Reshaping a nanobody against a helical face of a bacterial diphosphokinase

The surface covered by this nanobody was a mostly helical patch of 2-amino-4-hydroxy-6-hydroxymethyldihydropteridine diphosphokinase, a folate-pathway enzyme from Pseudoxanthomonas. Two helical stretches and the loop residues beside them presented a mixture of hydrophobic, polar and charged side chains.

Target sequence: MSEREAAHYLLLLGSAREDAALRVAQARDGLSSLGQIVAVSEVVSGPSVSPGDPHVYANQALRLASPLARDDLNLALKQLEYQLGRRPGDASCAIDIDLAREYDDAGALRWENPAKLAHRLFLDLAAQVQPERA

Starting nanobody sequence: QVQLQESGGGLVQAGGSLRLSCAASGTVFSNDPRGWYRQAPGKERELVAGIFGGDDDDYADSVKSRFTISRDNAKNTVYLQMNSLKPEDTAVYYCAAIAMGGTFSMYWGQGTQVTVSS

In silico complex, binder last:
Amino acid sequence: MSEREAAHYLLLLGSAREDAALRVAQARDGLSSLGQIVAVSEVVSGPSVSPGDPHVYANQALRLASPLARDDLNLALKQLEYQLGRRPGDASCAIDIDLAREYDDAGALRWENPAKLAHRLFLDLAAQVQPERA
Amino acid sequence: QVQLQESGGGLVQAGGSLRLSCAASGTVFSNDPRGWYRQAPGKERELVAGIFGGDDDDYADSVKSRFTISRDNAKNTVYLQMNSLKPEDTAVYYCAAIAMGGTFSMYWGQGTQVTVSS
Repeated sequence: MSEREAAHYLLLLGSAREDAALRVAQARDGLSSLGQIVAVSEVVSGPSVSPGDPHVYANQALRLASPLARDDLNLALKQLEYQLGRRPGDASCAIDIDLAREYDDAGALRWENPAKLAHRLFLDLAAQVQPERA
Repeated sequence: QVQLQESGGGLVQAGGSLRLSCAASGTVFSNDPRGWYRQAPGKERELVAGIFGGDDDDYADSVKSRFTISRDNAKNTVYLQMNSLKPEDTAVYYCAAIAMGGTFSMYWGQGTQVTVSS
């Protein structure tokens, strides 16, 4: 039985806690159980992109090669967020791991969630980790 | 070794209800994600409902408010309550588990047919 060819996924990691860079690093470590991290962006600290949110975030993008289908990966990502301390109603974001794009094995964009990429910050981070043009 | 067995499928009239069950045996992952998927003839398998974390859930738009996922950890069983069924819900329904300890593994049941007549 052959395994499904791995797809590449663009993930956006973020945390608004005092130890945000450590929490983003812990999320990267947890993602190794779901696939192979093949590229990471710089980590950028700055104000929230959401109006009215007073928190400072650390944000990073990465590309994960995974045999999980997109919906399966998204379910696993929500579980990982929970394992890393995310809880409904928290005043500040312990960790977000957002699925923003899927690329095929040739590097072509198969799917994206434009709402996750609406701000220049995330477009810039995504550009650092996107596959080379096919 | 994880084994998943679906039950509860069958024929039902539109507007009716069914409850699917998915019993797990072998290595138990009470906090790992479980999902219900379906595959209609000629279509790709799609995630219908997922349960994760402290019993948080998520649903496909096409089944929101009509379907409810739940689990009973004492029985190693996940349920899908399907209400207000429509003919377009006709499919083979599969349960799945994603084991997230160490390297991940994906486990599937053999499926149970749900047929909704008009």

Residues are numbered sequentially along each chain, without an antibody numbering scheme. All structures and effects on binding were computed, and none was measured.

In the starting model, the binder's CDR1 and CDR2 lay over the target's Leu75, Lys78 and Gln79, while CDR3 reached across to Ser33 and Leu34. The binder's framework also took part, with Tyr37 hydrogen-bonded to the target's Asp72 and Leu47 against Asp71. Each step altered the best design so far, called the parent, and every substitution was in the binder.

The first step was P33I in CDR1, where the proline rested against the target's Leu75 and Gln79. The change was predicted to hurt binding severely. No reliable complex emerged, so the isoleucine's contacts could not be read. Proline restricts the backbone, and this loop may have depended on that restraint in the starting design.

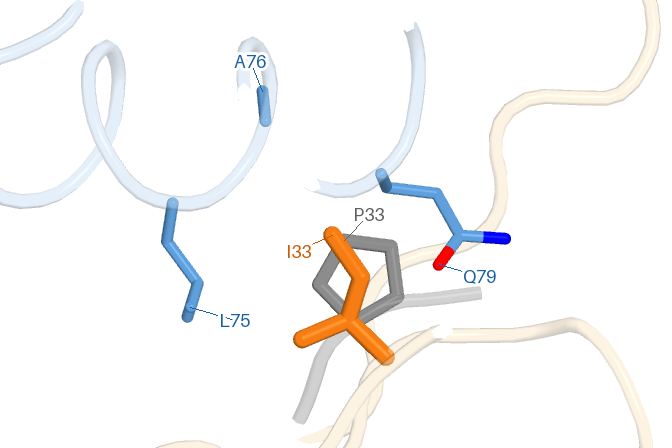
P33I near the target's Leu75, Ala76 and Gln79, with the old side chain in gray, the new one in orange and target residues in blue. In every panel, a dashed line is a polar contact in that particular model; the text counts only contacts that most of the models share.

Next came P33L/F52L/G53Y/F104I. Besides Pro33, this replaced two CDR2 residues: Phe52, which lay on the target's Leu75, Lys78 and Gln79, and Gly53, whose backbone hydrogen-bonded to Gln79. In CDR3, Phe104 had a backbone hydrogen bond to the target's Ser33 and covered Leu34, Pro67 and Leu68. The variant's affinity was estimated to be far below the parent's. The model again found no trustworthy placement, and the loss could not be assigned to any one substitution.

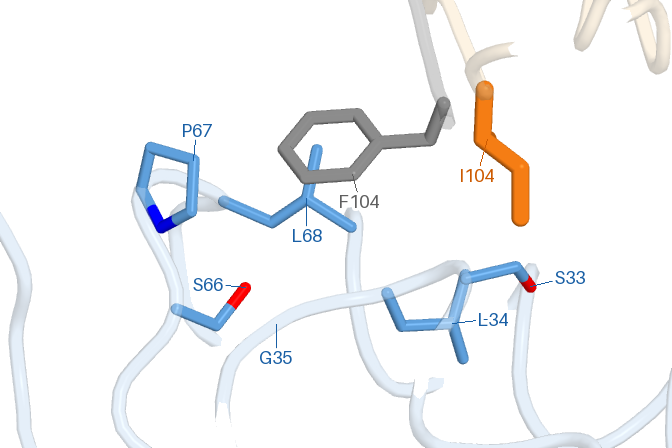
F104I beside the target's Ser33, Leu34, Pro67 and Leu68.

G102P altered a CDR3 glycine that only grazed the target's Ser33. With it, the binder was predicted to rank above the parent, and it became the new parent. The proline was just as peripheral, so contacts did not explain the gain. It may have stiffened a flexible loop in a useful shape.

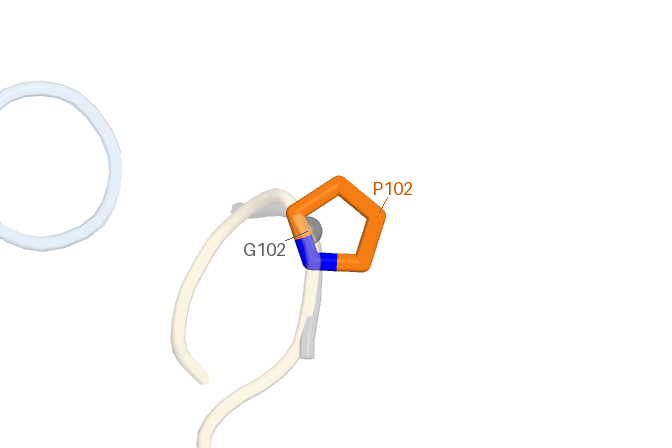
G102P, with no target residue close enough to be drawn.

I51L exchanged a CDR2 residue that had only marginal contact with the target's Leu75. The change was computed to hurt binding. Leucine stayed equally remote, but the interface shifted. The binder gained contacts with the target's Asp71, Lys78 and Pro88, while Met100 left Leu34 and Phe104 lost both Pro67 and its hydrogen bond to Ser33. Ile51 probably mattered indirectly, by supporting the loops.

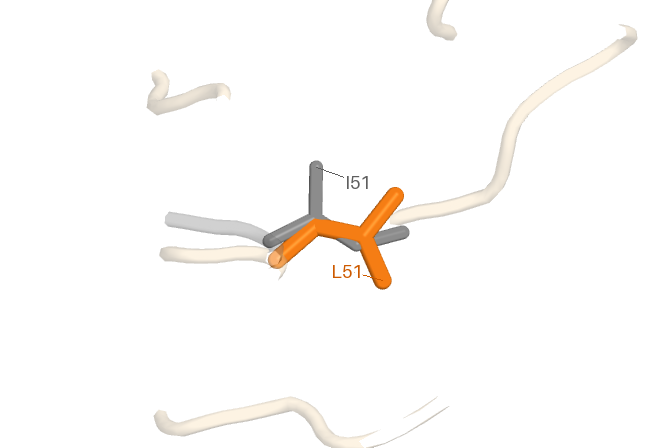
I51L, with no target residue near enough to appear.

F52L was then tried alone, replacing a ring that in this parent lay against the target's Leu75 and Lys78. The estimated affinity fell far below the parent's, and no dependable complex was obtained. Keeping the position hydrophobic was evidently not sufficient.

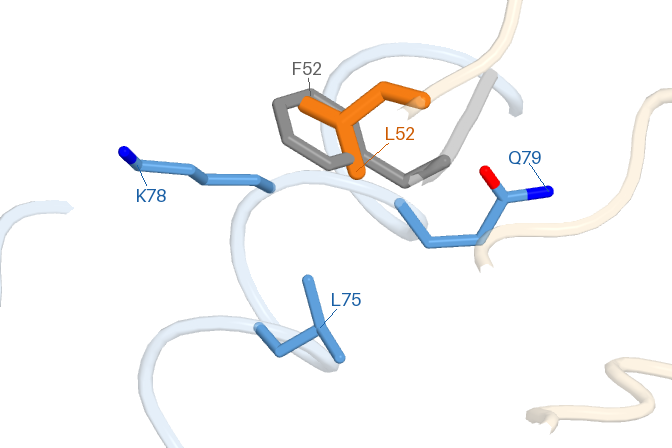
F52L beside the target's Leu75, Lys78 and Gln79.

D58L removed a CDR2 aspartate that had formed a salt bridge with the target's Lys78 at the start but now only brushed Lys78 and Asn74. This binder was expected to outrank the parent and was carried forward. Leu58 settled against Leu75 and Lys78, and the binder's Phe52 and Gly53 both reached the target's Tyr82. A lysine offers a long hydrocarbon stem as well as a charge, and covering it together with Leu75 was probably worth more than a loosely engaged carboxylate.

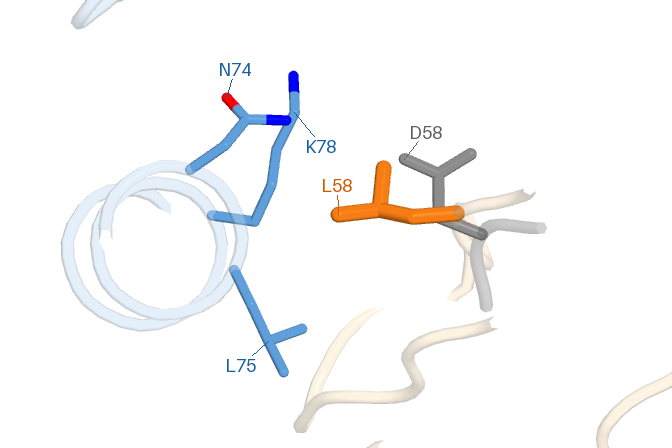
D58L beside the target's Asn74, Leu75 and Lys78.

F52T returned to the phenylalanine, which by then spanned the target's Leu75, Lys78, Gln79 and Tyr82. The change was predicted to help binding and was kept. Threonine touched only Lys78 and Gln79. Elsewhere the binder's Pro33 lost Leu75, Gly53 lost its hydrogen bond to Tyr82, and Phe104 lost Pro67. The shrinking footprint did not explain the improvement, though a small polar residue may have sat more comfortably by these polar side chains.

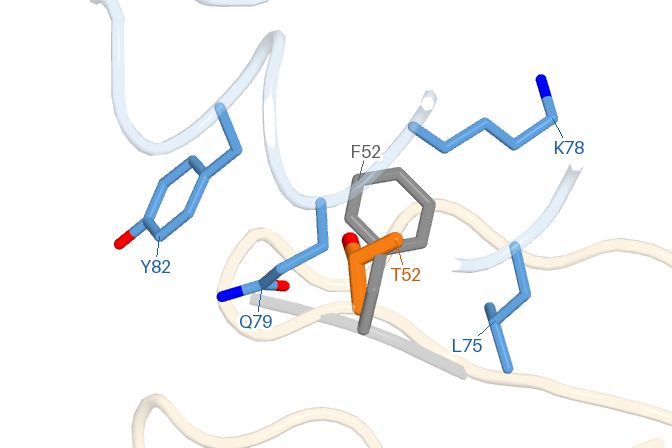
F52T near the target's Leu75, Lys78, Gln79 and Tyr82.

G54N added a side chain to a CDR2 glycine at the fringe of the target's Tyr82. The variant's affinity was estimated to be far lower than the parent's. Asn54 did lie against Tyr82, so the contacts gave no reason for the drop. The loop may have needed glycine's freedom in this particular parent.

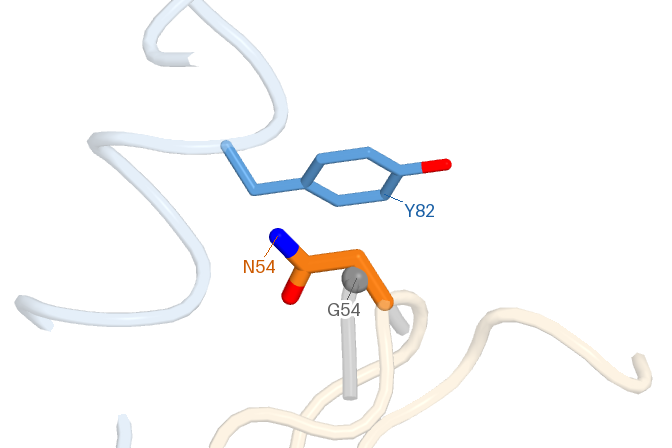
G54N beside the target's Tyr82.

G53T replaced the neighbouring glycine, whose backbone bonded to the target's Gln79. With it, the binder was predicted to rank below the parent. Threonine kept that bond, added a side-chain hydrogen bond to Gln79 and touched Tyr82, while the binder's Leu47 and Met106 gained contacts with Asp71 and Asp72. However, the backbone hydrogen bond from the binder's Asn31 to Gln79 disappeared. The threonine may have competed with CDR1 for the same glutamine.

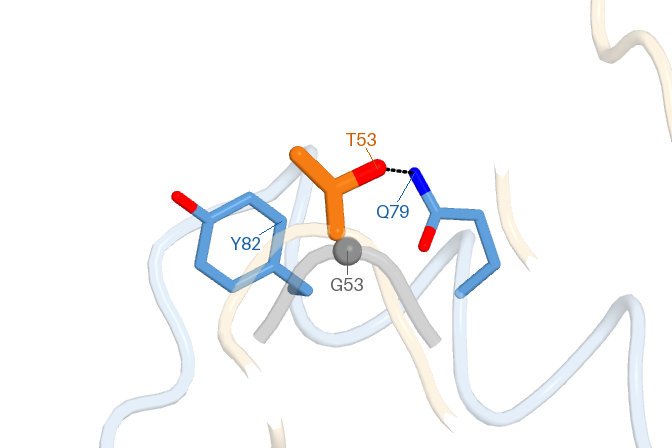
G53T beside the target's Gln79 and Tyr82.

G101L changed a CDR3 glycine that skimmed the target's Ser33. The substitution was computed to help binding, and the variant became the parent. Leucine itself made little contact, but the adjacent Met100 gained a backbone hydrogen bond to Ser33 while leaving Leu34. As at position 102, replacing glycine may have steadied the loop.

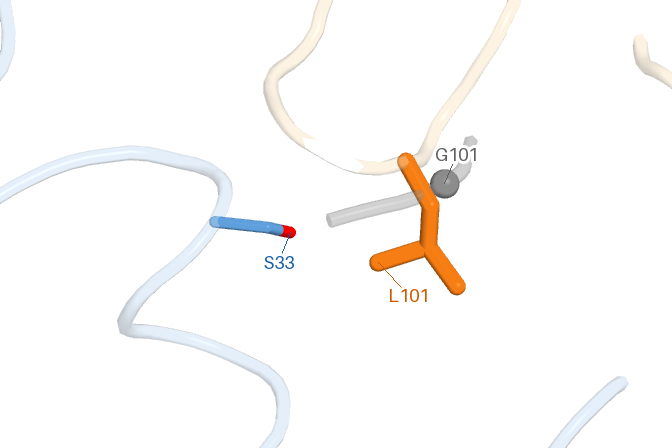
G101L near the target's Ser33.

The next step combined P33I/G54N/M100V/M106R. Pro33 then touched the target's Gln79, and Gly54 was barely within reach of Tyr82. In CDR3, Met100 bonded to Ser33 through its backbone and lay on Ala76 and Gln79, while Met106 had no lasting contact. The estimated affinity was higher than the parent's, and all four substitutions were carried forward.

Ile33 covered the target's Leu75 and Gln79, and Asn54 met Tyr82. Val100 kept the Ser33 bond and nestled among Leu34, Ala76, Gln79 and Leu80, while Arg106 formed a salt bridge with Asp72. The binder's Leu47, Leu58 and Leu101 extended to Leu75, Asp71 and Gly30 respectively, although Phe104 lost Ala76 and its bond to Ser33. Better hydrophobic fit and the new charge pair were plausible contributors, but this step could not separate them. P33I and G54N had each been very damaging alone in earlier parents, so their cost was either context-dependent or outweighed here.

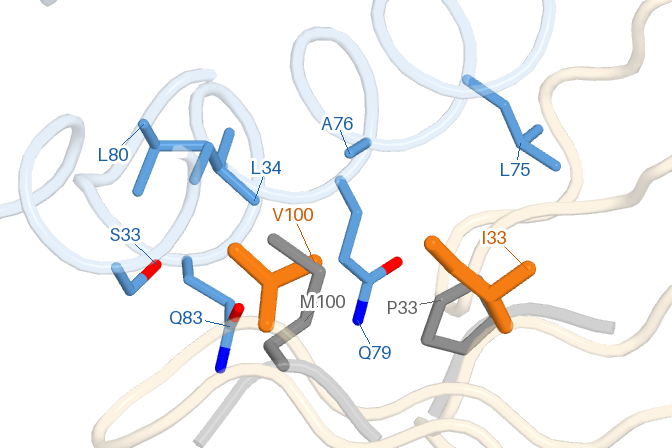
M100V and P33I among the target's Ser33, Leu34, Leu75, Ala76, Gln79, Leu80 and Gln83.

D56E lengthened a CDR2 aspartate that was salt-bridged to the target's Lys78. The binder was predicted to rank alongside the parent, which was retained. Glutamate lost the bridge and came near the like charge of the target's Glu81. That this made so little difference suggested the charge pair contributed little.

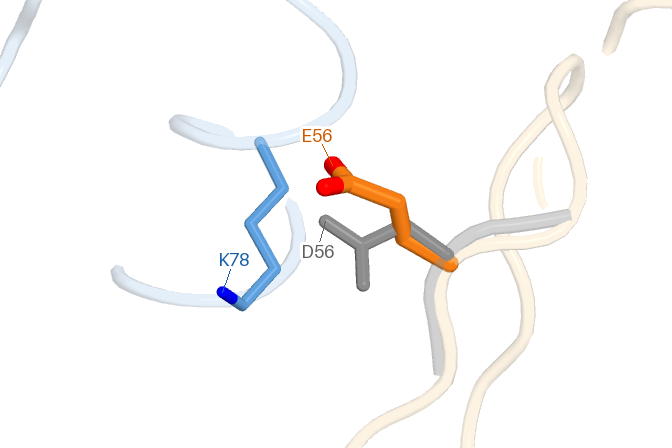
D56E beside the target's Lys78.

F104Y added a hydroxyl to the CDR3 ring resting on the target's Leu34 and Leu68. The change was neutral for modelled binding and was not adopted. Tyrosine covered the same leucines, so the ring presumably did the work in both versions.

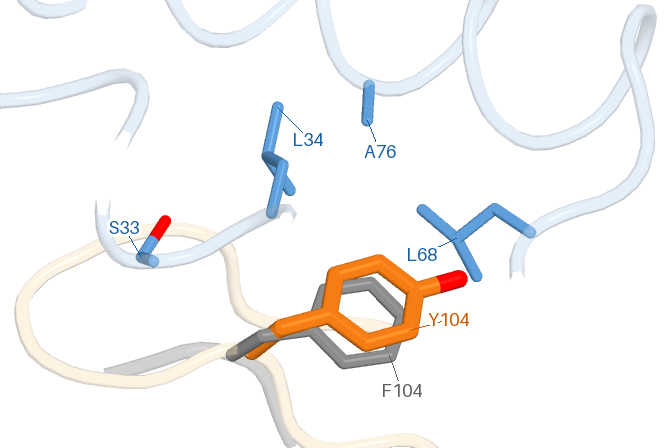
F104Y near the target's Ser33, Leu34, Leu68 and Ala76.

V100M restored methionine where valine contacted the target's Leu34, Ala76, Gln79 and Leu80 and made a backbone bond to Ser33. The variant's affinity was estimated to be lower than the parent's. Methionine kept only Ala76 and Gln79, and the binder's Leu101 came away from Gly30, Leu80 and Gln83, although Phe104 picked up Asp72 and Ala76. This reversal isolated a benefit of valine, whose compact shape probably let CDR3 sit closer to the helices.

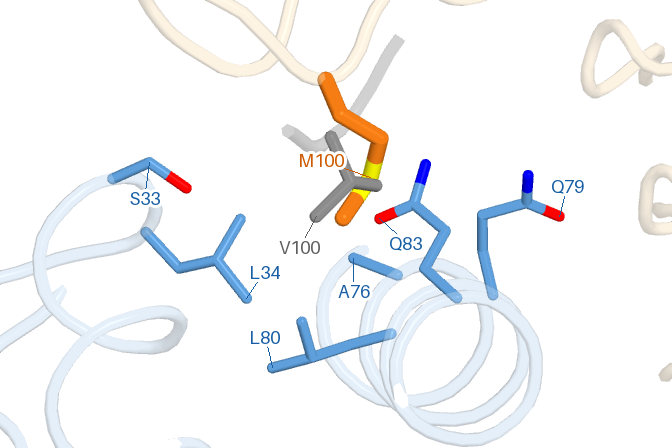
V100M among the target's Ser33, Leu34, Ala76, Gln79, Leu80 and Gln83.

T103H altered a CDR3 threonine with only glancing contact to the target's Ser33. The binder was expected to rank level with the parent, which stayed in place. Histidine was no more engaged, consistent with a position outside the working interface.

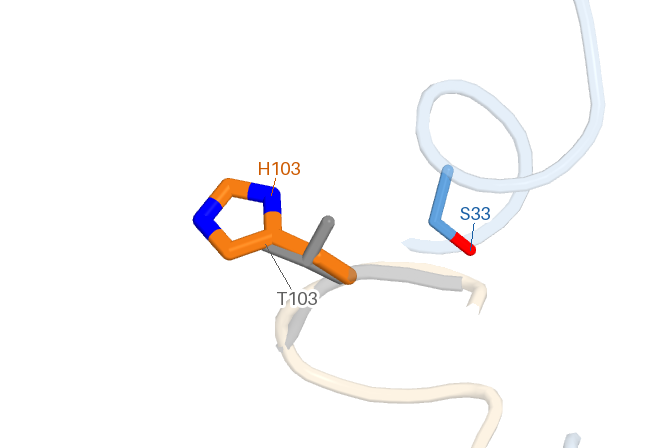
T103H near the target's Ser33.

D32Q removed the charge from a CDR1 aspartate on the margin of the target's Gln79. The change was predicted to be neutral for binding and was not kept. Glutamine remained marginal too, so the charge appeared unimportant.

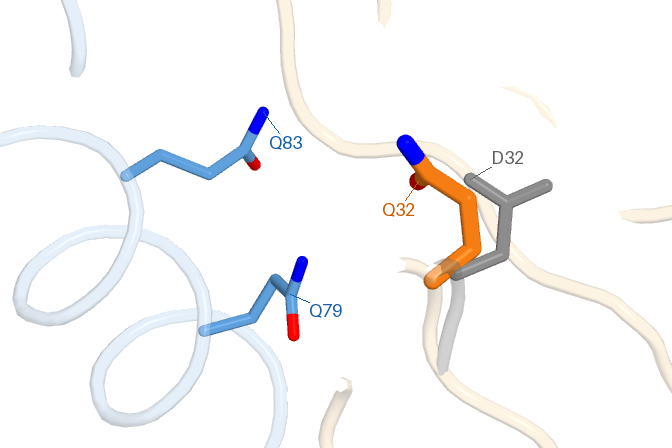
D32Q near the target's Gln79 and Gln83.

T52V swapped the hydroxyl for a methyl on the threonine lying against the target's Lys78 and Gln79. The estimated affinity was far lower than the parent's. Valine kept both contacts and added Tyr82, while the binder's Leu58 lost Asp71. Since the two residues are nearly the same shape, the hydroxyl probably mattered, although no hydrogen bond from it to the target was seen.

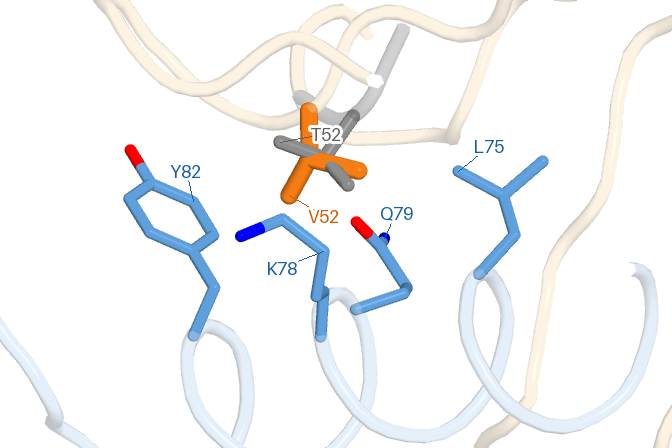
T52V near the target's Leu75, Lys78, Gln79 and Tyr82.

D32W put a large ring in place of the CDR1 aspartate at the edge of the target's Gln79. With it, the binder was predicted to rank alongside the parent, which again stood. Even tryptophan scarcely reached Gln79, suggesting that this side chain pointed away from the target.

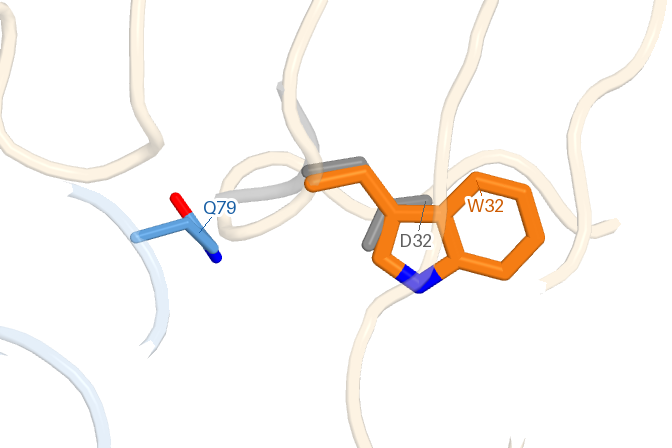
D32W near the target's Gln79.

The best design overall was therefore P33I/F52T/G54N/D58L/M100V/G101L/G102P/M106R. It was predicted to bind far better than the starting nanobody, and its interface was modelled with confidence.

Final sequence: QVQLQESGGGLVQAGGSLRLSCAASGTVFSNDIRGWYRQAPGKERELVAGITGNDDDLYADSVKSRFTISRDNAKNTVYLQMNSLKPEDTAVYYCAAIAVLPTFSRYWGQGTQVTVSS

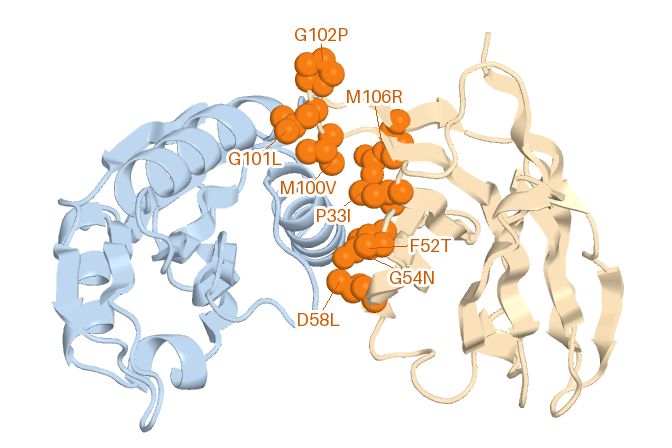
The whole final complex, with the target in pale blue, the binder in pale orange and side chains that differ from the start as orange spheres.

On this target, the predictions favored hydrophobic cover of the exposed leucines, supported by backbone hydrogen bonds. In CDR3 that meant a compact valine at 100 against the target's Leu34, Ala76 and Leu80, leucine at 101 reaching Gly30 and Gln83, proline at 102, and either phenylalanine or tyrosine at 104 over Leu34 and Leu68. In CDR2 they favored leucine at 58 across Leu75 and the stem of Lys78, threonine at 52, and glycine at 53, where the target's Gln79 could bond to the backbones of both Gly53 and Asn31. The binder's Tyr37 and Arg106 met the target's Asp72, but the arginine, like Ile33 and Asn54, was supported only as part of a combination.

The predictions disfavored leucine or valine at binder position 52, leucine at 51, threonine at 53 and methionine at 100, as well as isoleucine at 33 or asparagine at 54 introduced alone. Positions 32, 56 and 103 tolerated the substitutions tried but gained nothing. Added contacts were a poor guide by themselves, and the favored designs seemed to be those whose side chains let all three loops settle on the helices together.